# Designing a nanobody against ribosomal protein uL13

The target is the bacterial large ribosomal subunit protein uL13: MKTHQPKIAEIQRNWHLMDASKEPLGRLASSAAYLLIGKQRIDYAPNYDMGDYVVVNNAEKVNVTGKKSSQKVYRSHSGYPGGFKEVTFKRLLEKKPEEIIRKAVFGMLPDNRLKKFRMKRLMIVRDGSNPYADKFNNK

The starting nanobody, numbered sequentially along its chain, is: DVQLVESGGGVVQPGGSLRLSCVASGYTDSINLMGWYRQAPGKEREKVAHILSFGSTGYADSAKGRFTISRDESKNTVYLQMNSLRPEDTAAYYCRARGLSPDSDYWGQGTLVTVSS

Computed backbone of the complex, before any changes:
């Protein structure tokens, strides 16, 4: 029997909902990147864009206090006394928590031609709502 | 870095049940997916079920409605509850753990499940 690789139009992509308040940023971003790549799919192939859609809600509640996240944030001081970069991070969290998550996921995806398409399937919602709930029906 | 040990296989009659266990050890913080795969004699290995690090699950069509994957994070253990077993479920069952890195792809040694009257 001949093995078929799916055409782009034939790919049925699943939708995944992740709550940013439930996991440290690093774990959240790693899991999102994994799904955007599509490694969970049995028909996964590295040269094909087979990733799923990811909705991350509660972005405003993203948790950055994990052991590695705490060390990383502390070591990112810009040379000013008192943690200038940490203050900037707190301000970014207040203003654009979606960008914190987006940058973390971007950094975990391979730098290849598929990265742009994978990032387009990442949907980040500030509050706990799911504007994409109709997409989750039957999948 | 990650070792996987399966258990719970055996011989069971059609319609019976088995629960497979997979204990993970080592640096499991980098693992995004754990799952069960199976290989019948003369066939290719196929996915049965997976569980993602944040709890979401997925099943092959052959497993839906009969098998349930679950996880006990306190024991780093993933389970596959197999109900309504059929002779075509006879296979070696393997646990798999995967992360983002291509090097993060680990398999257990397998546990044999035989369904026969």
């Amino acid at each position: 029997m001949k093995t078929h690789q799916p055409k782009i139009a034939e790919i049925q992509r699943n939708w995944h909902l992740m709550d940013a308040s439930k996991e440290p940023l690093g774990r959240l971003a790693s899991s999102a990147a994994y799904l955007l790549i599509g490694k969970q799919r049995i028909d996964y192939a590295p040269n094909y864009d087979m990733g799923d859609y990811v909705v991350v809600n509660n972005a405003e509640k993203v948790n950055v206090t994990g052991k590695k996240s705490s060390q990383k944030v502390y070591r990112s001081h810009s040379g000013y006394p008192g943690g200038f970069k940490e203050v900037t991070f707190k301000r970014l969290l207040e203003k654009k928590p979606e960008e914190i998550i987006r940058k973390a996921v971007f950094g975990m995806l391979p730098d290849n031609r598929l990265k742009k398409f994978r990032m387009k399937r990442l949907m980040i919602v500030r509050d706990g709502s799911n504007p994409y709930a109709d997409k989750f029906n039957n999948k | 870095d990650v070792q996987l040990v399966e258990s719970g296989g055996g011989v069971v009659q059609p319609g019976g049940s088995l629960r497979l266990s997979c204990v993970a050890s080592g640096y499991t913080d980098s693992i995004n997916l754990m799952g069960w795969y199976r290989q019948a004699p003369g066939k290719e290995r196929e996915k049965v079920a997976h569980i993602l690090s944040f709890g979401s699950t997925g099943y092959a069509d052959s497993a839906k409605g009969r098998f349930t994957i679950s996880r006990d994070e306190s024991k780093n253990t993933v389970y596959l509850q197999m109900n309504s077993l059929r002779p075509e479920d006879t296979a070696a069952y393997y646990c798999r753990a995967r992360g983002l890195s291509p090097d993060s792809d680990y398999w257990g040694q397998g546990t044999l499940v035989t369904v026969s009257s």

All structures and binding effects described here are predicted by computation, and none has been measured experimentally.

## CDR3 and CDR1

The L100Y mutant is computed to be strongly unfavorable. In the template, currently the starting design, CDR3 residue L100 rests against the target's A33, Y34 and M108, while its backbone hydrogen-bonds to target K39. With tyrosine, the complex has no reliable predicted arrangement. A rigid ring with a polar tip may fit poorly into this largely hydrophobic spot.

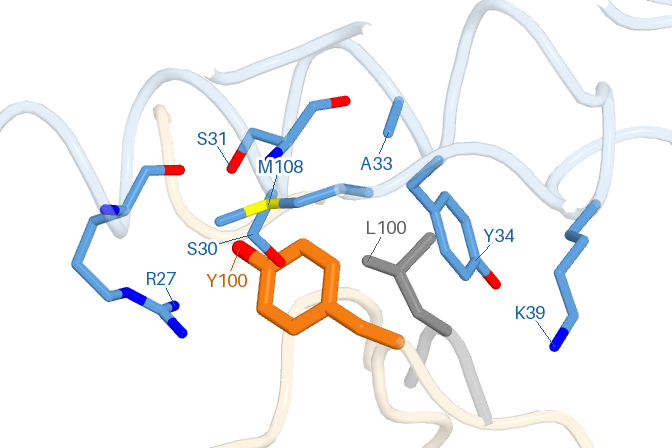
L100Y overlaid on the template's pose near target A33, Y34, K39 and M108, with the old side chain gray, the new one orange and target residues blue. Only one of the repeated predictions is pictured each time, with dashes for its possible hydrogen bonds; the description keeps to bonds found in a majority of the models.

With I31M, computed binding is essentially unchanged. This CDR1 isoleucine only grazes target R27, and methionine makes no lasting contact. The binder's N32 gains a hydrogen bond to the backbone of target S30, without evident benefit. The template keeps I31.

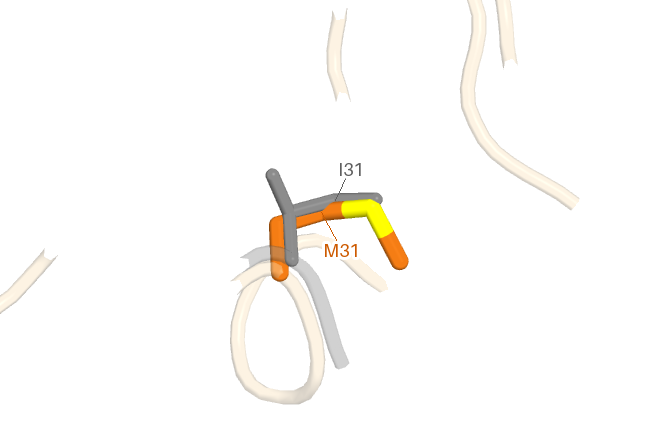
I31M, with no target residue close enough to be drawn.

L100F sends computed binding sharply down. The leucine's contacts with target A33, Y34, K39 and M108 again give way to an uncertain model. Phenylalanine lacks tyrosine's hydroxyl, so the size or shape of the ring is the likelier problem in both mutants.

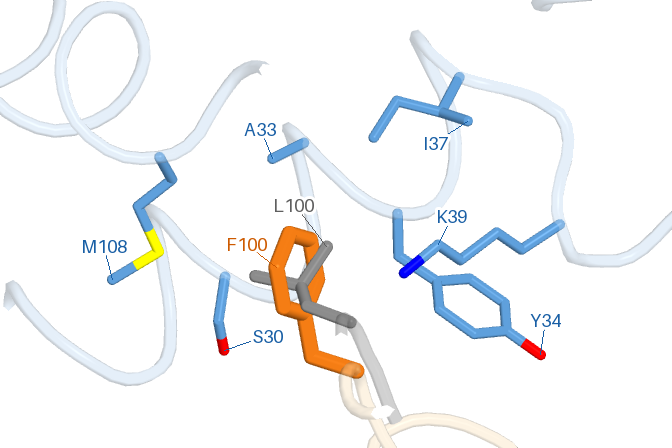
L100F beside target A33, Y34, K39 and M108.

R98W is computed to be very unfavorable. The binder's R98, in CDR3, lies against target Y34 and K39 and hydrogen-bonds to the K39 backbone, although this puts two positive charges close together. Tryptophan removes the repulsion, yet no dependable binding mode emerges. Its broad double ring may be too hard to accommodate.

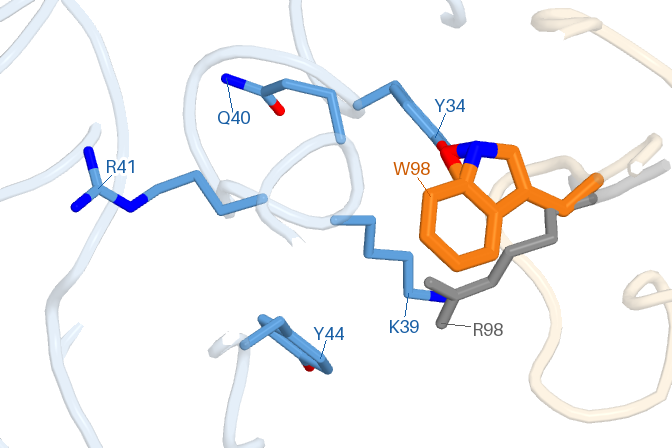
R98W near target Y34, K39 and Q40.

## CDR2 and the edge of CDR1

Computed binding falls steeply with F54D. The template's F54, in CDR2, covers target M18, S31 and L35, whereas the aspartate mutant cannot be placed on the target with confidence. A short, charged side chain is probably a poor partner for methionine and leucine, since burying it costs favorable interactions with water.

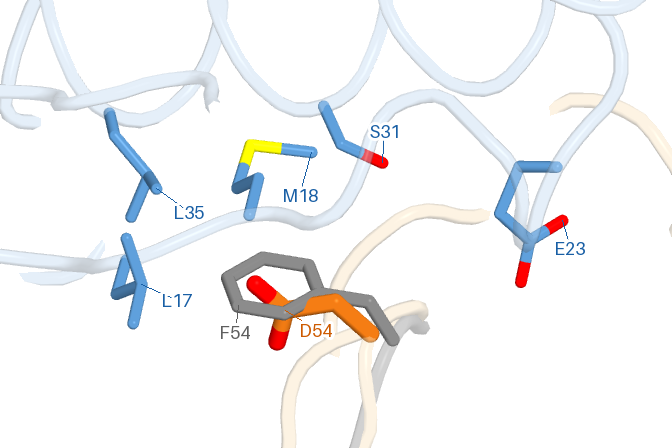
F54D overlaid on the template's pose near target M18, S31 and L35.

F54N is also computed to be highly unfavorable, with no trustworthy model to replace the ring's contacts with target M18, S31 and L35. Asparagine is about the size of aspartate but neutral, so charge alone cannot explain both results. The shared loss of a large nonpolar surface can, and F54 stays.

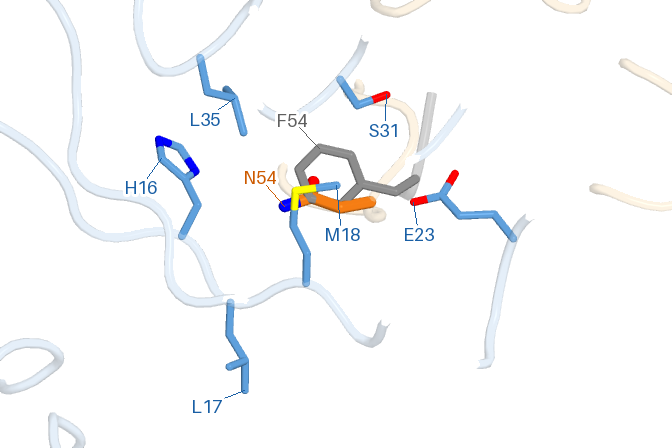
F54N beside target M18, S31 and L35.

Changing the binder's CDR1 with S30L leaves computed binding about level. The serine just brushes target R27, and leucine finds no consistent partner. A hydrophobic side chain has little to offer where it has nothing to cover, and the change is not kept.

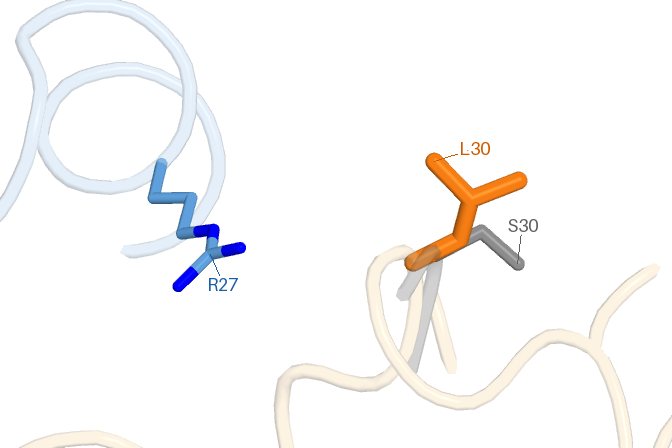
The binder's S30L change near target R27.

For H50S, computed binding goes down. Histidine at this CDR2 position leans on target Q40, which the shorter serine scarcely reaches. Both side chains are polar, so lost reach and contact area seem the best explanation. The template is still the starting design.

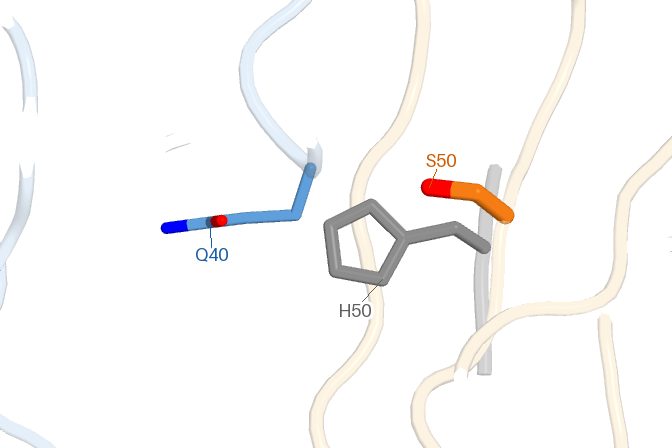
H50S next to target Q40.

## Around the target's K39 and Q40

With R98G, computed binding goes up substantially. Glycine gives up the arginine's contacts with target K39 and has only a faint contact with Y34, but the charge repulsion disappears and the interface rearranges. The binder's R96 now hydrogen-bonds to the K39 backbone, and its framework residues Y37 and R45 meet target I42. Two hydrogen bonds are lost, from binder D29 to target R27 and from binder K47 to the target Q40 backbone.

Since tryptophan also removes the charge, relief from repulsion is unlikely to be the whole story. Glycine probably provides room or backbone flexibility that lets the binder settle differently. This mutant becomes the template.

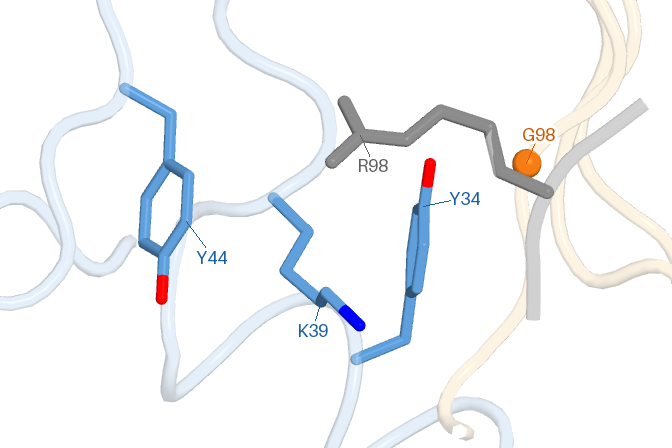
R98G near target Y34 and K39.

L52Y is computed to be favorable. Leucine at this CDR2 position contacts only target L35, while tyrosine spans H16, L35 and Q40. A ring with a polar tip plausibly suits this mix of nonpolar and polar neighbors. Elsewhere, binder S104 gains a hydrogen bond to target K39, and binder R45 loses contact with I42. The template now carries R98G/L52Y.

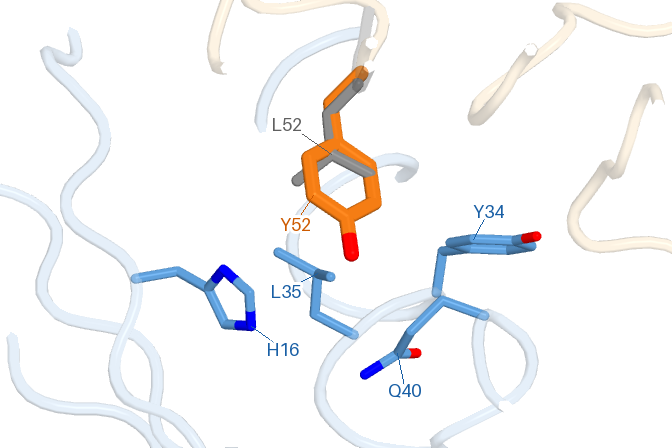
L52Y among target H16, Y34, L35 and Q40.

G98M brings a large drop in computed binding. Methionine makes fuller contact with target Y34 than glycine does, and binder D29 recovers its hydrogen bond to R27. However, binder Y37 leaves target I42, and R96 loses its hydrogen bonds to the backbone of target K39 and Q40. Even a flexible, neutral side chain seems to obstruct the arrangement that glycine allows, so one better local contact can come at the expense of several others. G98 stays.

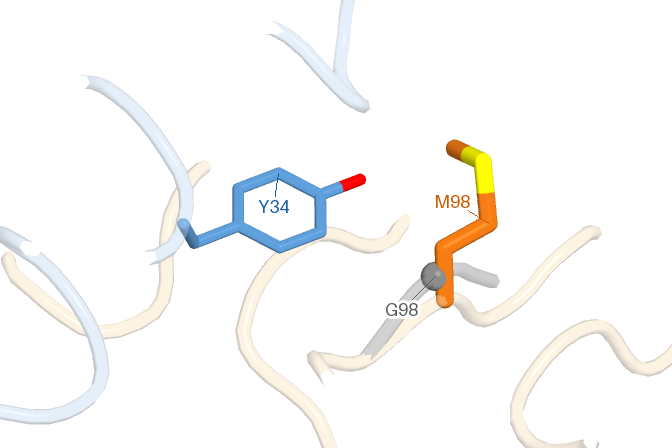
G98M beside target Y34.

## The binder's loops over Y34, L35 and K39

N32A makes little difference to computed binding. The CDR1 asparagine hydrogen-bonds to target S30 and sits against Y34, and alanine keeps only the Y34 contact. The binder's L100 also loses its contact with Y34. The hydrogen bond may be worth little because water can replace it, though the contacts do not explain why the L100 loss is tolerated. The template retains N32.

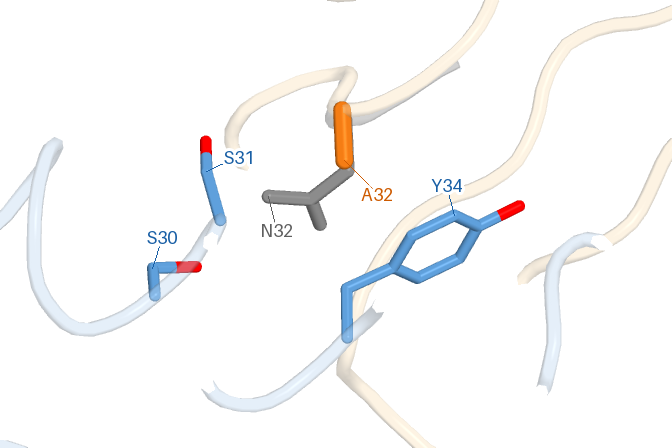
N32A near target S30, S31 and Y34.

Under Y52H, computed binding goes down. Where tyrosine covers target H16, L35 and Q40, histidine only skims H16 and L35. Binder L33 also loses contact with Q40, and S104 loses its hydrogen bond to K39. Being aromatic is apparently not enough, as the smaller, more polar ring fails to span the patch.

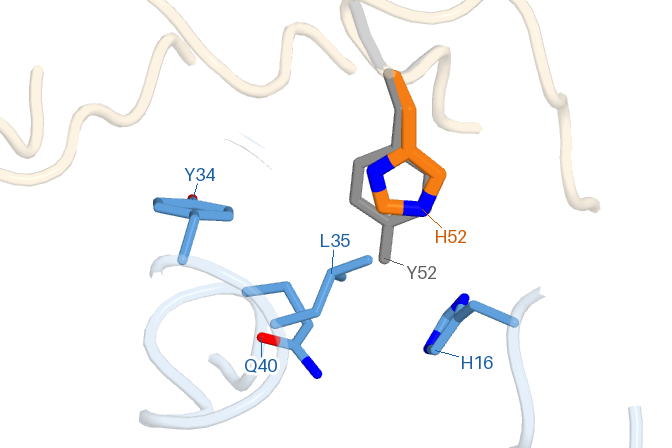
Y52H among target H16, Y34, L35 and Q40.

L100F, now made on the R98G/L52Y template, is computed to be strongly unfavorable. Leucine here nestles among target S30, A33, Y34 and M108 and keeps its backbone hydrogen bond to K39. Phenylalanine again leaves the binder's placement unresolved, suggesting that the rearranged interface is no more welcoming to a ring at this position.

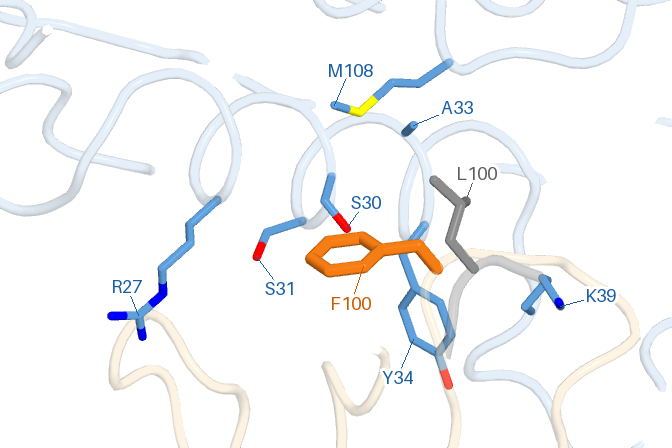
L100F overlaid on the template's pose near target S30, A33, Y34, K39 and M108.

Computed binding drops a long way with Y52A. Alanine retains none of tyrosine's steady contacts with target H16, L35 and Q40, and the hydrogen bond from binder S104 to K39 disappears. A new contact between binder F54 and target E23 does not compensate. Together with leucine and histidine, this suggests that position 52 rewards coverage of the whole patch.

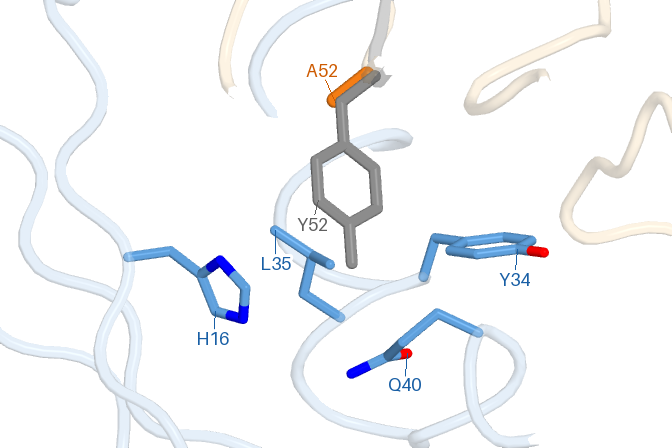
Y52A near target H16, Y34, L35 and Q40.

P102E is computed to be roughly neutral. Proline and glutamate at this CDR3 position both make only glancing contact with target K39, so the opposite charges form no steady salt bridge. Binder S104 loses its hydrogen bond to K39 at no clear cost, which suggests that this bond is not the main source of tyrosine 52's advantage. The change is not kept.

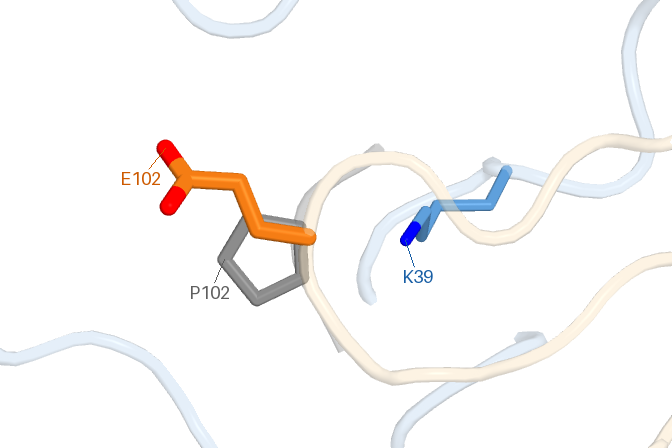
P102E near target K39.

## The whole interface

The best design carries R98G/L52Y. Its computed binding is far above that of the starting nanobody, and its interface is predicted with confidence.

Its sequence is: DVQLVESGGGVVQPGGSLRLSCVASGYTDSINLMGWYRQAPGKEREKVAHIYSFGSTGYADSAKGRFTISRDESKNTVYLQMNSLRPEDTAAYYCRAGGLSPDSDYWGQGTLVTVSS

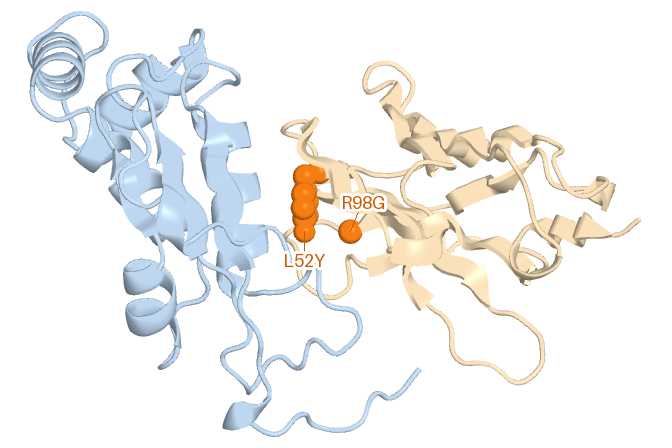
The whole final complex, with the target pale blue, the binder pale orange and the side chains that differ from the start shown as orange spheres.

The predictions favor a binder that covers two patches beside the target helix containing Y34 and L35. Binder position 100 prefers leucine to an aromatic ring against target A33, Y34 and M108. On the other patch, position 54 favors phenylalanine over small polar residues against M18, S31 and L35, and position 52 favors a tyrosine reaching across H16, L35 and Q40. Histidine at position 50 does better than serine, at least in the starting design.

Along the target's K39 to I42 loop, the predictions favor glycine at binder position 98. This appears to let R96 hydrogen-bond to the backbone of K39 and Q40 and let framework Y37 meet I42, while the binder's backbone at positions 99 to 101 also holds K39. The changes tried at binder positions 30, 31, 32 and 102 have little computed effect. The features to avoid are a large side chain at 98, a ring at 100, a small polar residue at 54 and anything too short to span the patch at 52.